# Reading a nanobody interface with an MmcQ/YjbR family protein

The surface in question is a patch of strands and loops, edged by a helix, on an MmcQ/YjbR family DNA-binding protein from Bacteroidales. It mixes aromatic and other nonpolar side chains with several lysines. Our binder is a nanobody of 126 residues, numbered sequentially along its chain. Every structure and binding outcome here is computed; nothing has been measured.

Target sequence: MDIETAREYCLAKKAVTECLPFDEYSLVMKVMNKMFVLIDLEGSNKICMKCDPEYAIELREHYSSIEGAYHFNKKYWNQIFLDGDVDDKLIKSLIDHAYEEVLKKFTKKMRAEYDALP

Starting nanobody: EVQLVESGGGLVQPGGSLRLSCAASGRTISGYAMAWYRQAPGKGRELVAGITSRGSTTYADSVKGRFTISRDNAKNTLYLQMNSLRPEDTAVYYCAALQSRFNDIGGLTDDDWQYWGQGTLVTVSS

A model of the two together, with the target as the first chain:
Amino acid sequence: MDIETAREYCLAKKAVTECLPFDEYSLVMKVMNKMFVLIDLEGSNKICMKCDPEYAIELREHYSSIEGAYHFNKKYWNQIFLDGDVDDKLIKSLIDHAYEEVLKKFTKKMRAEYDALP
Amino acid sequence: EVQLVESGGGLVQPGGSLRLSCAASGRTISGYAMAWYRQAPGKGRELVAGITSRGSTTYADSVKGRFTISRDNAKNTLYLQMNSLRPEDTAVYYCAALQSRFNDIGGLTDDDWQYWGQGTLVTVSS
Repeated sequence: MDIETAREYCLAKKAVTECLPFDEYSLVMKVMNKMFVLIDLEGSNKICMKCDPEYAIELREHYSSIEGAYHFNKKYWNQIFLDGDVDDKLIKSLIDHAYEEVLKKFTKKMRAEYDALP
Repeated sequence: EVQLVESGGGLVQPGGSLRLSCAASGRTISGYAMAWYRQAPGKGRELVAGITSRGSTTYADSVKGRFTISRDNAKNTLYLQMNSLRPEDTAVYYCAALQSRFNDIGGLTDDDWQYWGQGTLVTVSS
């Protein structure tokens, strides 16, 4: 899977938007303005994803291409090299997981707004 | 590795003012996004104010117009000026830092920040 395919997979989810912060090399995917994925555009084939902390440890133990994210709280964020030992099915599953981890943290107001969207 | 130490908390009457400081050591904070969070008894930790590495600021609606976040890179210190304090501002206030190339504080949750201070207690009471 390449970074463009990963980007498209994120954008297909409900209420997802993308932004470029001040640097043009970090593409951020958000649901209801909350970040769940960061895609590195500098040619590293790297994405950062939010993750359940116990699952994050398990993933790092089993896959050499999965590490604690350098620029985030490593307890809750992994980074994954898309051209490593993780197949496309698992990458999609981890994107799904990151999305759901953010949804779990929604306030009642945010959840109501999310549910009202088409 | 960055270490953060908050100071300036205390007891103050409603309508009063306090200035919190967060002294950083280990690394220069000029490349860091910084924030103040607070946690009232029985509540989760909530964002109060944030400042990006480039100086853009974000405030919780409940503190807009009353609180001002600032940084002094020469002193390696983050500040929170709190004016017109109310009893509902009573909380432990925490400093947080994140080394990041992007500067969107509004998209962050408390799970995203790399470094935290120990907290300083602010009590607003008559």

The target's loops present P21, F22, N33, Y70 through N73, and Y76. Its strands supply K30, K34, M35, L38, K50 and W77, and the helix adds K105. All the mutations lie in the binder's third hypervariable loop, CDR3. We compare each variant with the reference, the best design so far, beginning with the starting nanobody.

## D111I

How would you rate D111I: better binder, worse binder, or equivalent? Worse, by prediction. Isoleucine replaces a negative charge with a branched hydrocarbon. Neither this variant nor the starting nanobody can be placed reliably on the target, so contacts cannot tell us why. D111 stays.

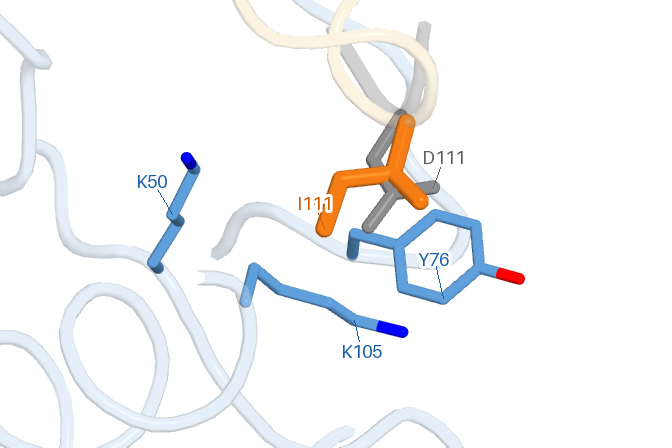
D111I, with the old side chain in gray, the new one in orange, and target residues K50, Y76 and K105 in blue. The close-ups each come from a single predicted structure, whose polar contacts are dashed; the text counts only contacts that most of the models share.

## D112T

If you tried D112T, what would you anticipate for binding? The prediction is an improvement. The binder now takes a well-defined position, with T112 resting against target F72 and its backbone hydrogen-bonded to that of target N73. A small, neutral side chain may suit this aromatic neighborhood better than a charged one. This variant becomes the reference.

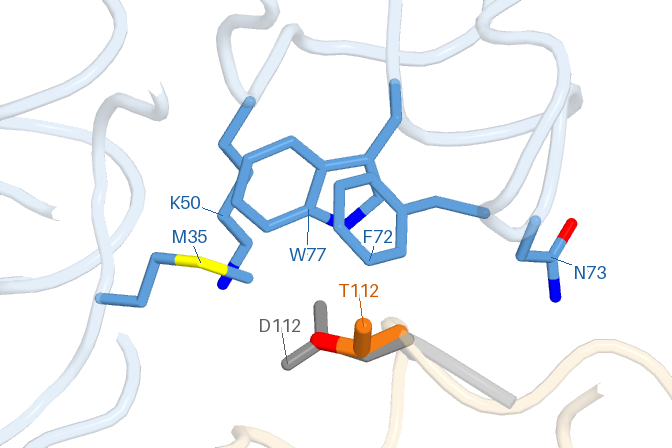
D112T among target residues M35, K50, F72, N73 and W77.

## G107V

Should we expect G107V to leave binding intact, or change it? It is predicted to stay about the same. Valine keeps glycine's backbone hydrogen bond with target M35 and adds packing against target P21, while binder D104 loses its salt bridge to target K30. Gain and loss may cancel, and the reference is unchanged.

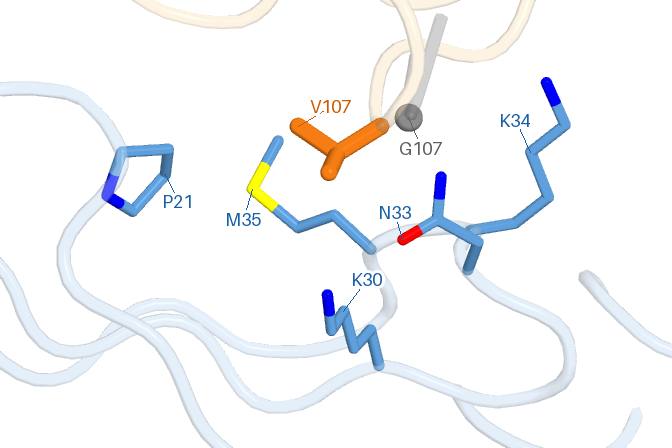
G107V with target residues P21, K30, N33, K34 and M35.

## Q99R + R101D + T112D

What is the binding outcome of Q99R + R101D + T112D? A predicted reduction. Position 99 loses its faint contact with target H71, and position 101 remains peripheral. D112 trades packing on target F72 for contacts with M35 and W77 and a salt bridge to K50. Meanwhile, binder D111 loses its own bridge to K50, and binder G107 its backbone bond with M35. The neighboring aspartates may compete for that lysine, but we cannot assign blame among simultaneous mutations. None is kept.

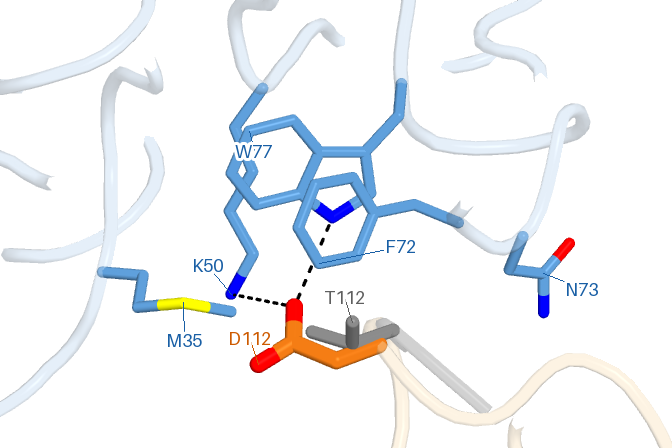
The T112D mutation of this variant, with target residues M35, K50, F72, N73 and W77.

## S100F

Does S100F make a better binder, a worse one, or an equivalent one? A far better one, as modelled. Serine has no lasting contact with the target, whereas phenylalanine nestles against its P21, L38, H71 and F72. Binder R54 also reaches target F22. Covering this largely nonpolar patch plausibly outweighs the losses elsewhere: binder F102 leaves F22, N103 loses a hydrogen bond to P21, and D104 its bridge to K30. We carry S100F forward.

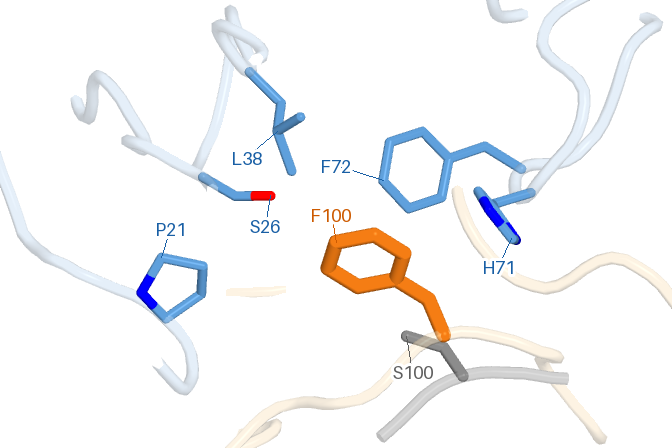
S100F with target residues P21, S26, L38, H71 and F72.

## T112D

If you now tried T112D alone, what would you anticipate? A large decline in predicted binding. Aspartate again gives up target F72 and engages K50 and W77. Nearby, the binder's backbone loses hydrogen bonds from G107 to target M35 and from D111 to target W77, and binder N103 comes off target F22. A new salt bridge can apparently cost more than it returns if the surrounding loop is disturbed. T112 stays.

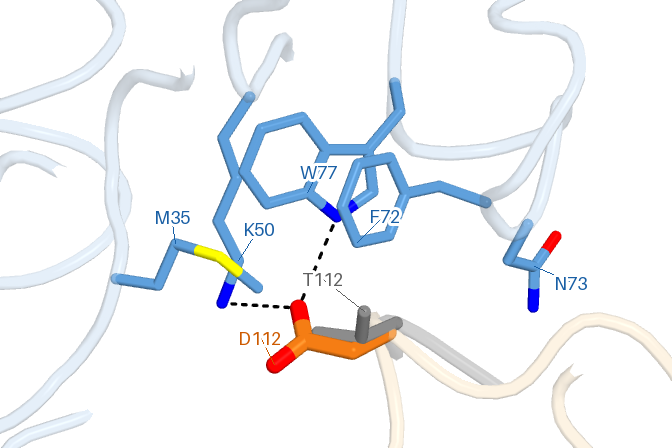
T112D beside target residues M35, K50, F72, N73 and W77.

## D111Y

Would D111Y leave binding intact, or change it? The prediction changes, much for the worse. In the reference, D111 forms salt bridges with target K50 and K105, lies against Y76, and bonds to W77 through its backbone. With tyrosine, no dependable binding arrangement emerges. A bulky, neutral ring probably cannot replace a carboxylate between lysines, so we keep D111.

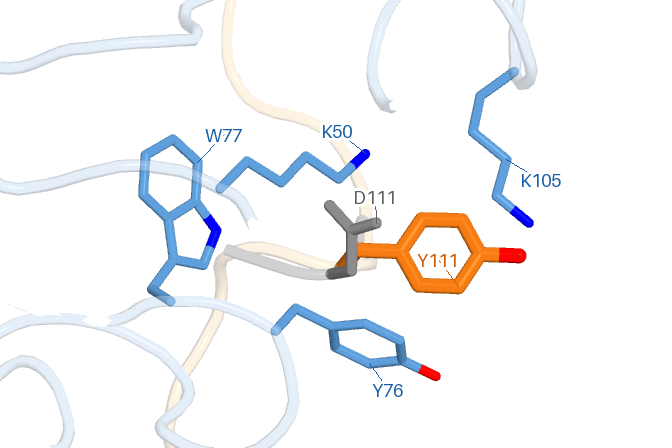
D111Y with target residues K50, Y76, W77 and K105.

## F102L + G106T + G107V

What happens to binding with F102L + G106T + G107V? It is predicted to improve. F102 touches target P21, M35 and F72, while the smaller leucine settles on P21 and F22. G106 only grazes target K34, while threonine makes hydrogen bonds to N33 and, through its backbone, to N33 and K34. V107 adds packing on P21 and retains the backbone bond with M35. Target F22 also gains binder F100 as a partner, losing R54, R101 and N103.

G107V alone makes little difference in an earlier reference, which hints that the other mutations matter, but neither is isolated. All three enter the reference.

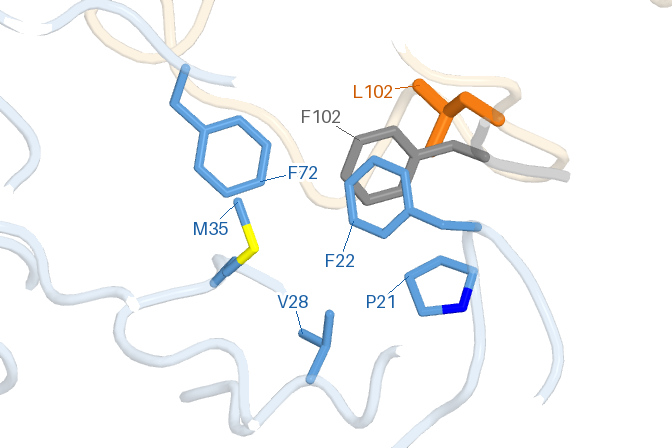
The F102L mutation of this variant, with target residues P21, F22, V28, M35 and F72.

## D111L

How do you judge D111L: better, worse, or equivalent? The modelled binder is worse. The aspartate's contacts with target K50, Y76 and W77 disappear, and leucine turns up against F22 and F72 in a different binding arrangement. This suggests that a hydrocarbon cannot hold the loop beside the lysine. D111 remains.

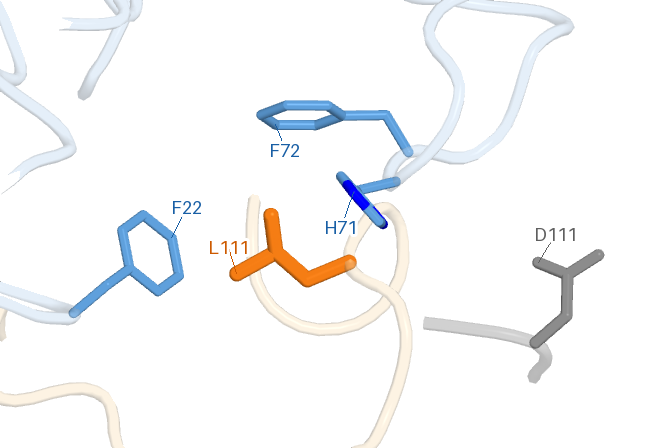
D111L, with the old binder laid onto the new pose, near target residues F22, H71 and F72.

## R101F

Suppose you tried R101F: what would you expect? Essentially no change in predicted binding. Arginine and phenylalanine both merely brush target F22, and an aromatic ring presumably offers little with so little surface to cover. The reference keeps R101.

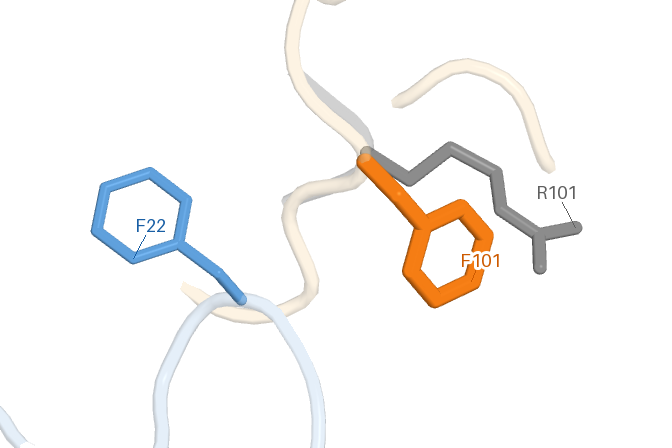
R101F beside target F22.

## L102I

Should L102I preserve binding, or change it? It changes the prediction for the better. Leucine contacts target P21 and F22, whereas isoleucine contacts only F22. Branching closer to the backbone may improve the fit or steady the loop, though the contacts alone do not explain the gain. I102 joins the reference.

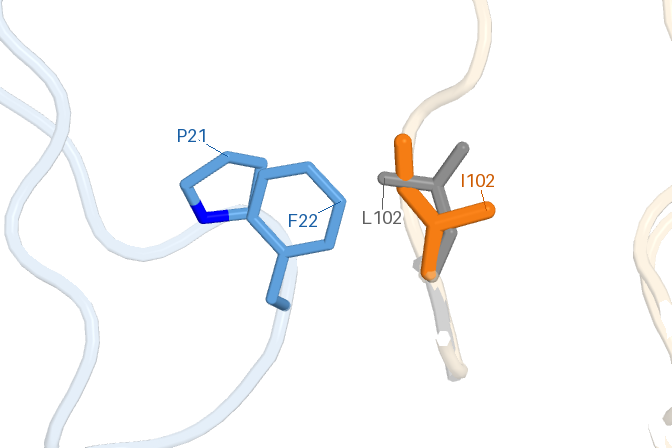
L102I with target residues P21 and F22.

## R101Q

What does R101Q do to binding? No meaningful shift is predicted. Glutamine skims target F22 just as arginine does, and binder Q99 loses its backbone hydrogen bond to target H71 at no evident cost. The positive charge at 101 seems dispensable, but the reference stands.

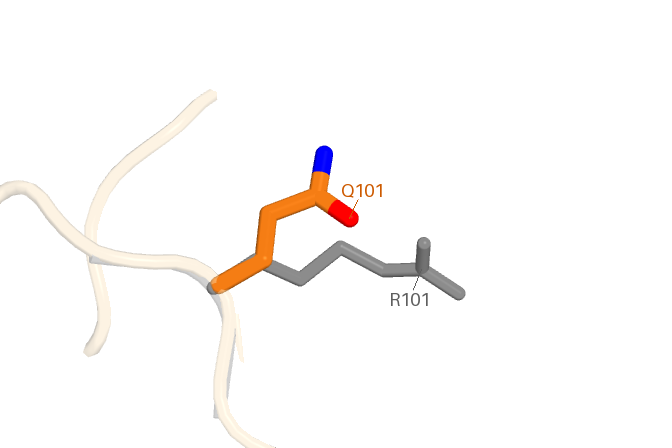
R101Q, with no target residue near enough to be drawn.

## T106Y

Consider T106Y: better binder, worse binder, or equivalent? Worse, as computed. The backbone bond to target K34 survives, but the hydrogen bond to target N33 is lost. Both side chains carry a hydroxyl, yet tyrosine probably holds it too far out to serve the same partner. We retain T106.

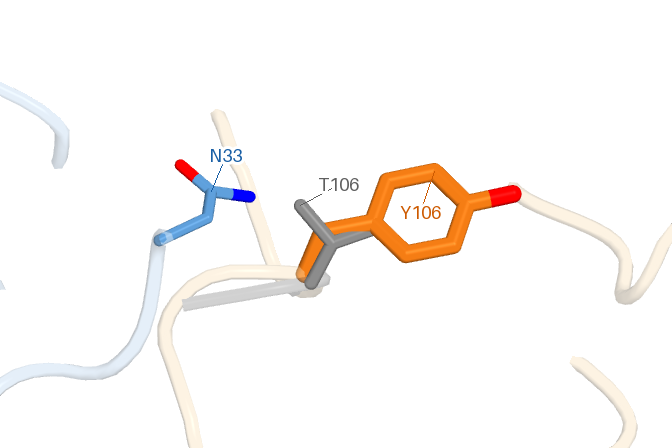
T106Y beside target N33.

## T112S

If you made T112S, what would you anticipate? Predicted binding is essentially unchanged. Serine keeps the backbone bond with target N73 but loses the packing on F72. Threonine's methyl group therefore seems optional, and its advantage over aspartate may lie mainly in being uncharged. T112 remains in the reference.

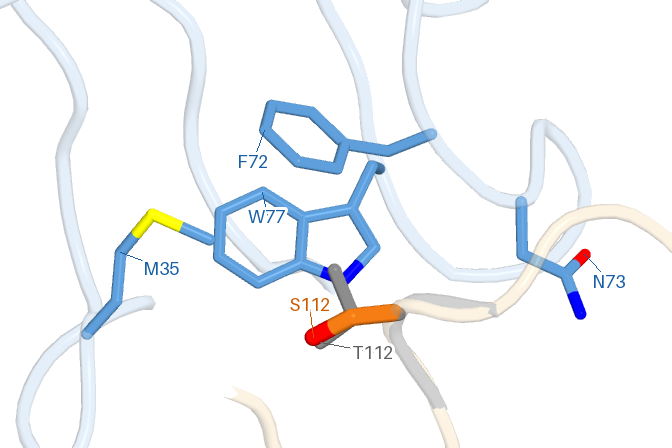
T112S with target residues M35, F72, N73 and W77.

## W113K

Will W113K leave binding as it is, or change it? Predicted binding becomes far worse. W113 bonds to target N73 through its backbone, and the lysine variant has no reliable placement. Lysine has the same backbone, so that bond does not explain the loss. Perhaps the large ring supports the shape of CDR3 itself. W113 stays.

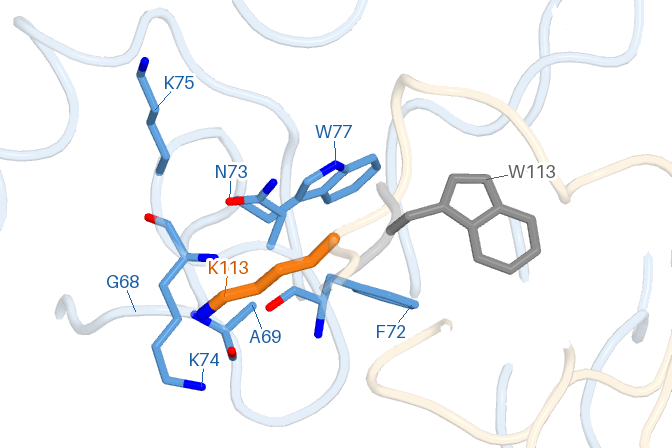
W113K, laid onto the earlier design's pose, with target residues including F72, N73, K74, K75 and W77.

## Q99L

What is the outcome of Q99L for binding? The computation finds no meaningful shift. Glutamine's backbone hydrogen bond to target H71 gives way to a glancing contact. As with R101Q, losing this bond seems to matter little. The mutation is not adopted.

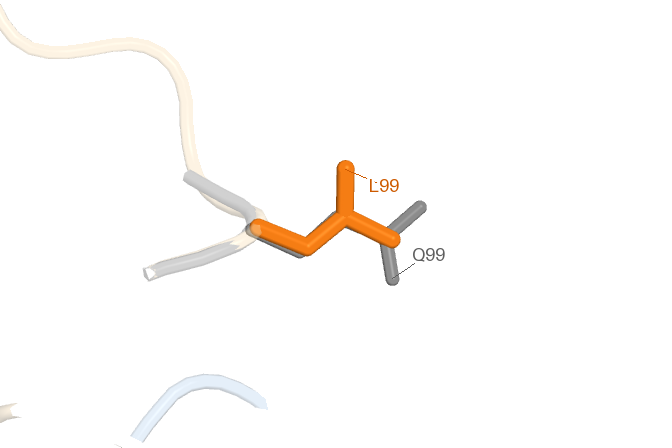
Q99L, with no target residue close enough to appear.

## What this target wants from a binder

The best design overall carries S100F + F102I + G106T + G107V + D112T. It has a confidently modelled interface and is predicted to bind far better than the starting nanobody.

Final sequence: EVQLVESGGGLVQPGGSLRLSCAASGRTISGYAMAWYRQAPGKGRELVAGITSRGSTTYADSVKGRFTISRDNAKNTLYLQMNSLRPEDTAVYYCAALQFRINDITVLTDDTWQYWGQGTLVTVSS

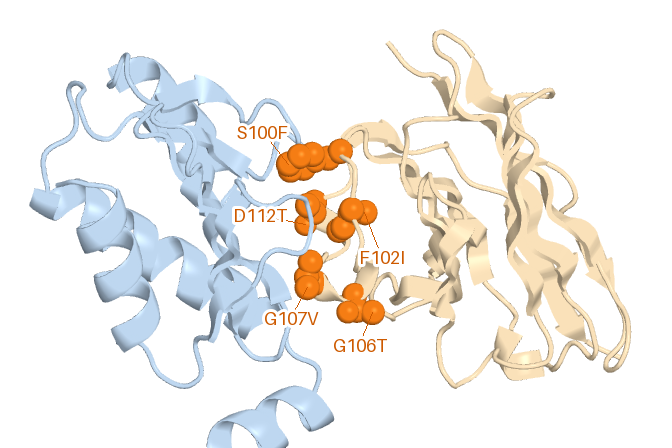
The whole final complex, with the target in pale blue, the binder in pale orange, and side chains that differ from the start as orange spheres.

The predictions favor a CDR3 that matches both the nonpolar and the charged parts of this surface. For the first, they favor phenylalanine at 100 against target F22, H71 and F72, and isoleucine at 102 against F22. Binder L98 and Q114 also cover F72, while V107 lies on target P21. For the second, they favor aspartate at 111, paired with target K50 and K105, with binder D110 also reaching K105.

Around these anchors, they favor threonine at 106 for hydrogen bonding to target N33, a small neutral residue such as threonine or serine at 112, and tryptophan at 113. Backbone hydrogen bonds to target P21, M35 and N73 run along the loop, and positions 99 and 101 tolerate the single mutations tried. The predictions argue against hydrophobic or aromatic replacements at 111, aspartate at 112, tyrosine at 106 and lysine at 113.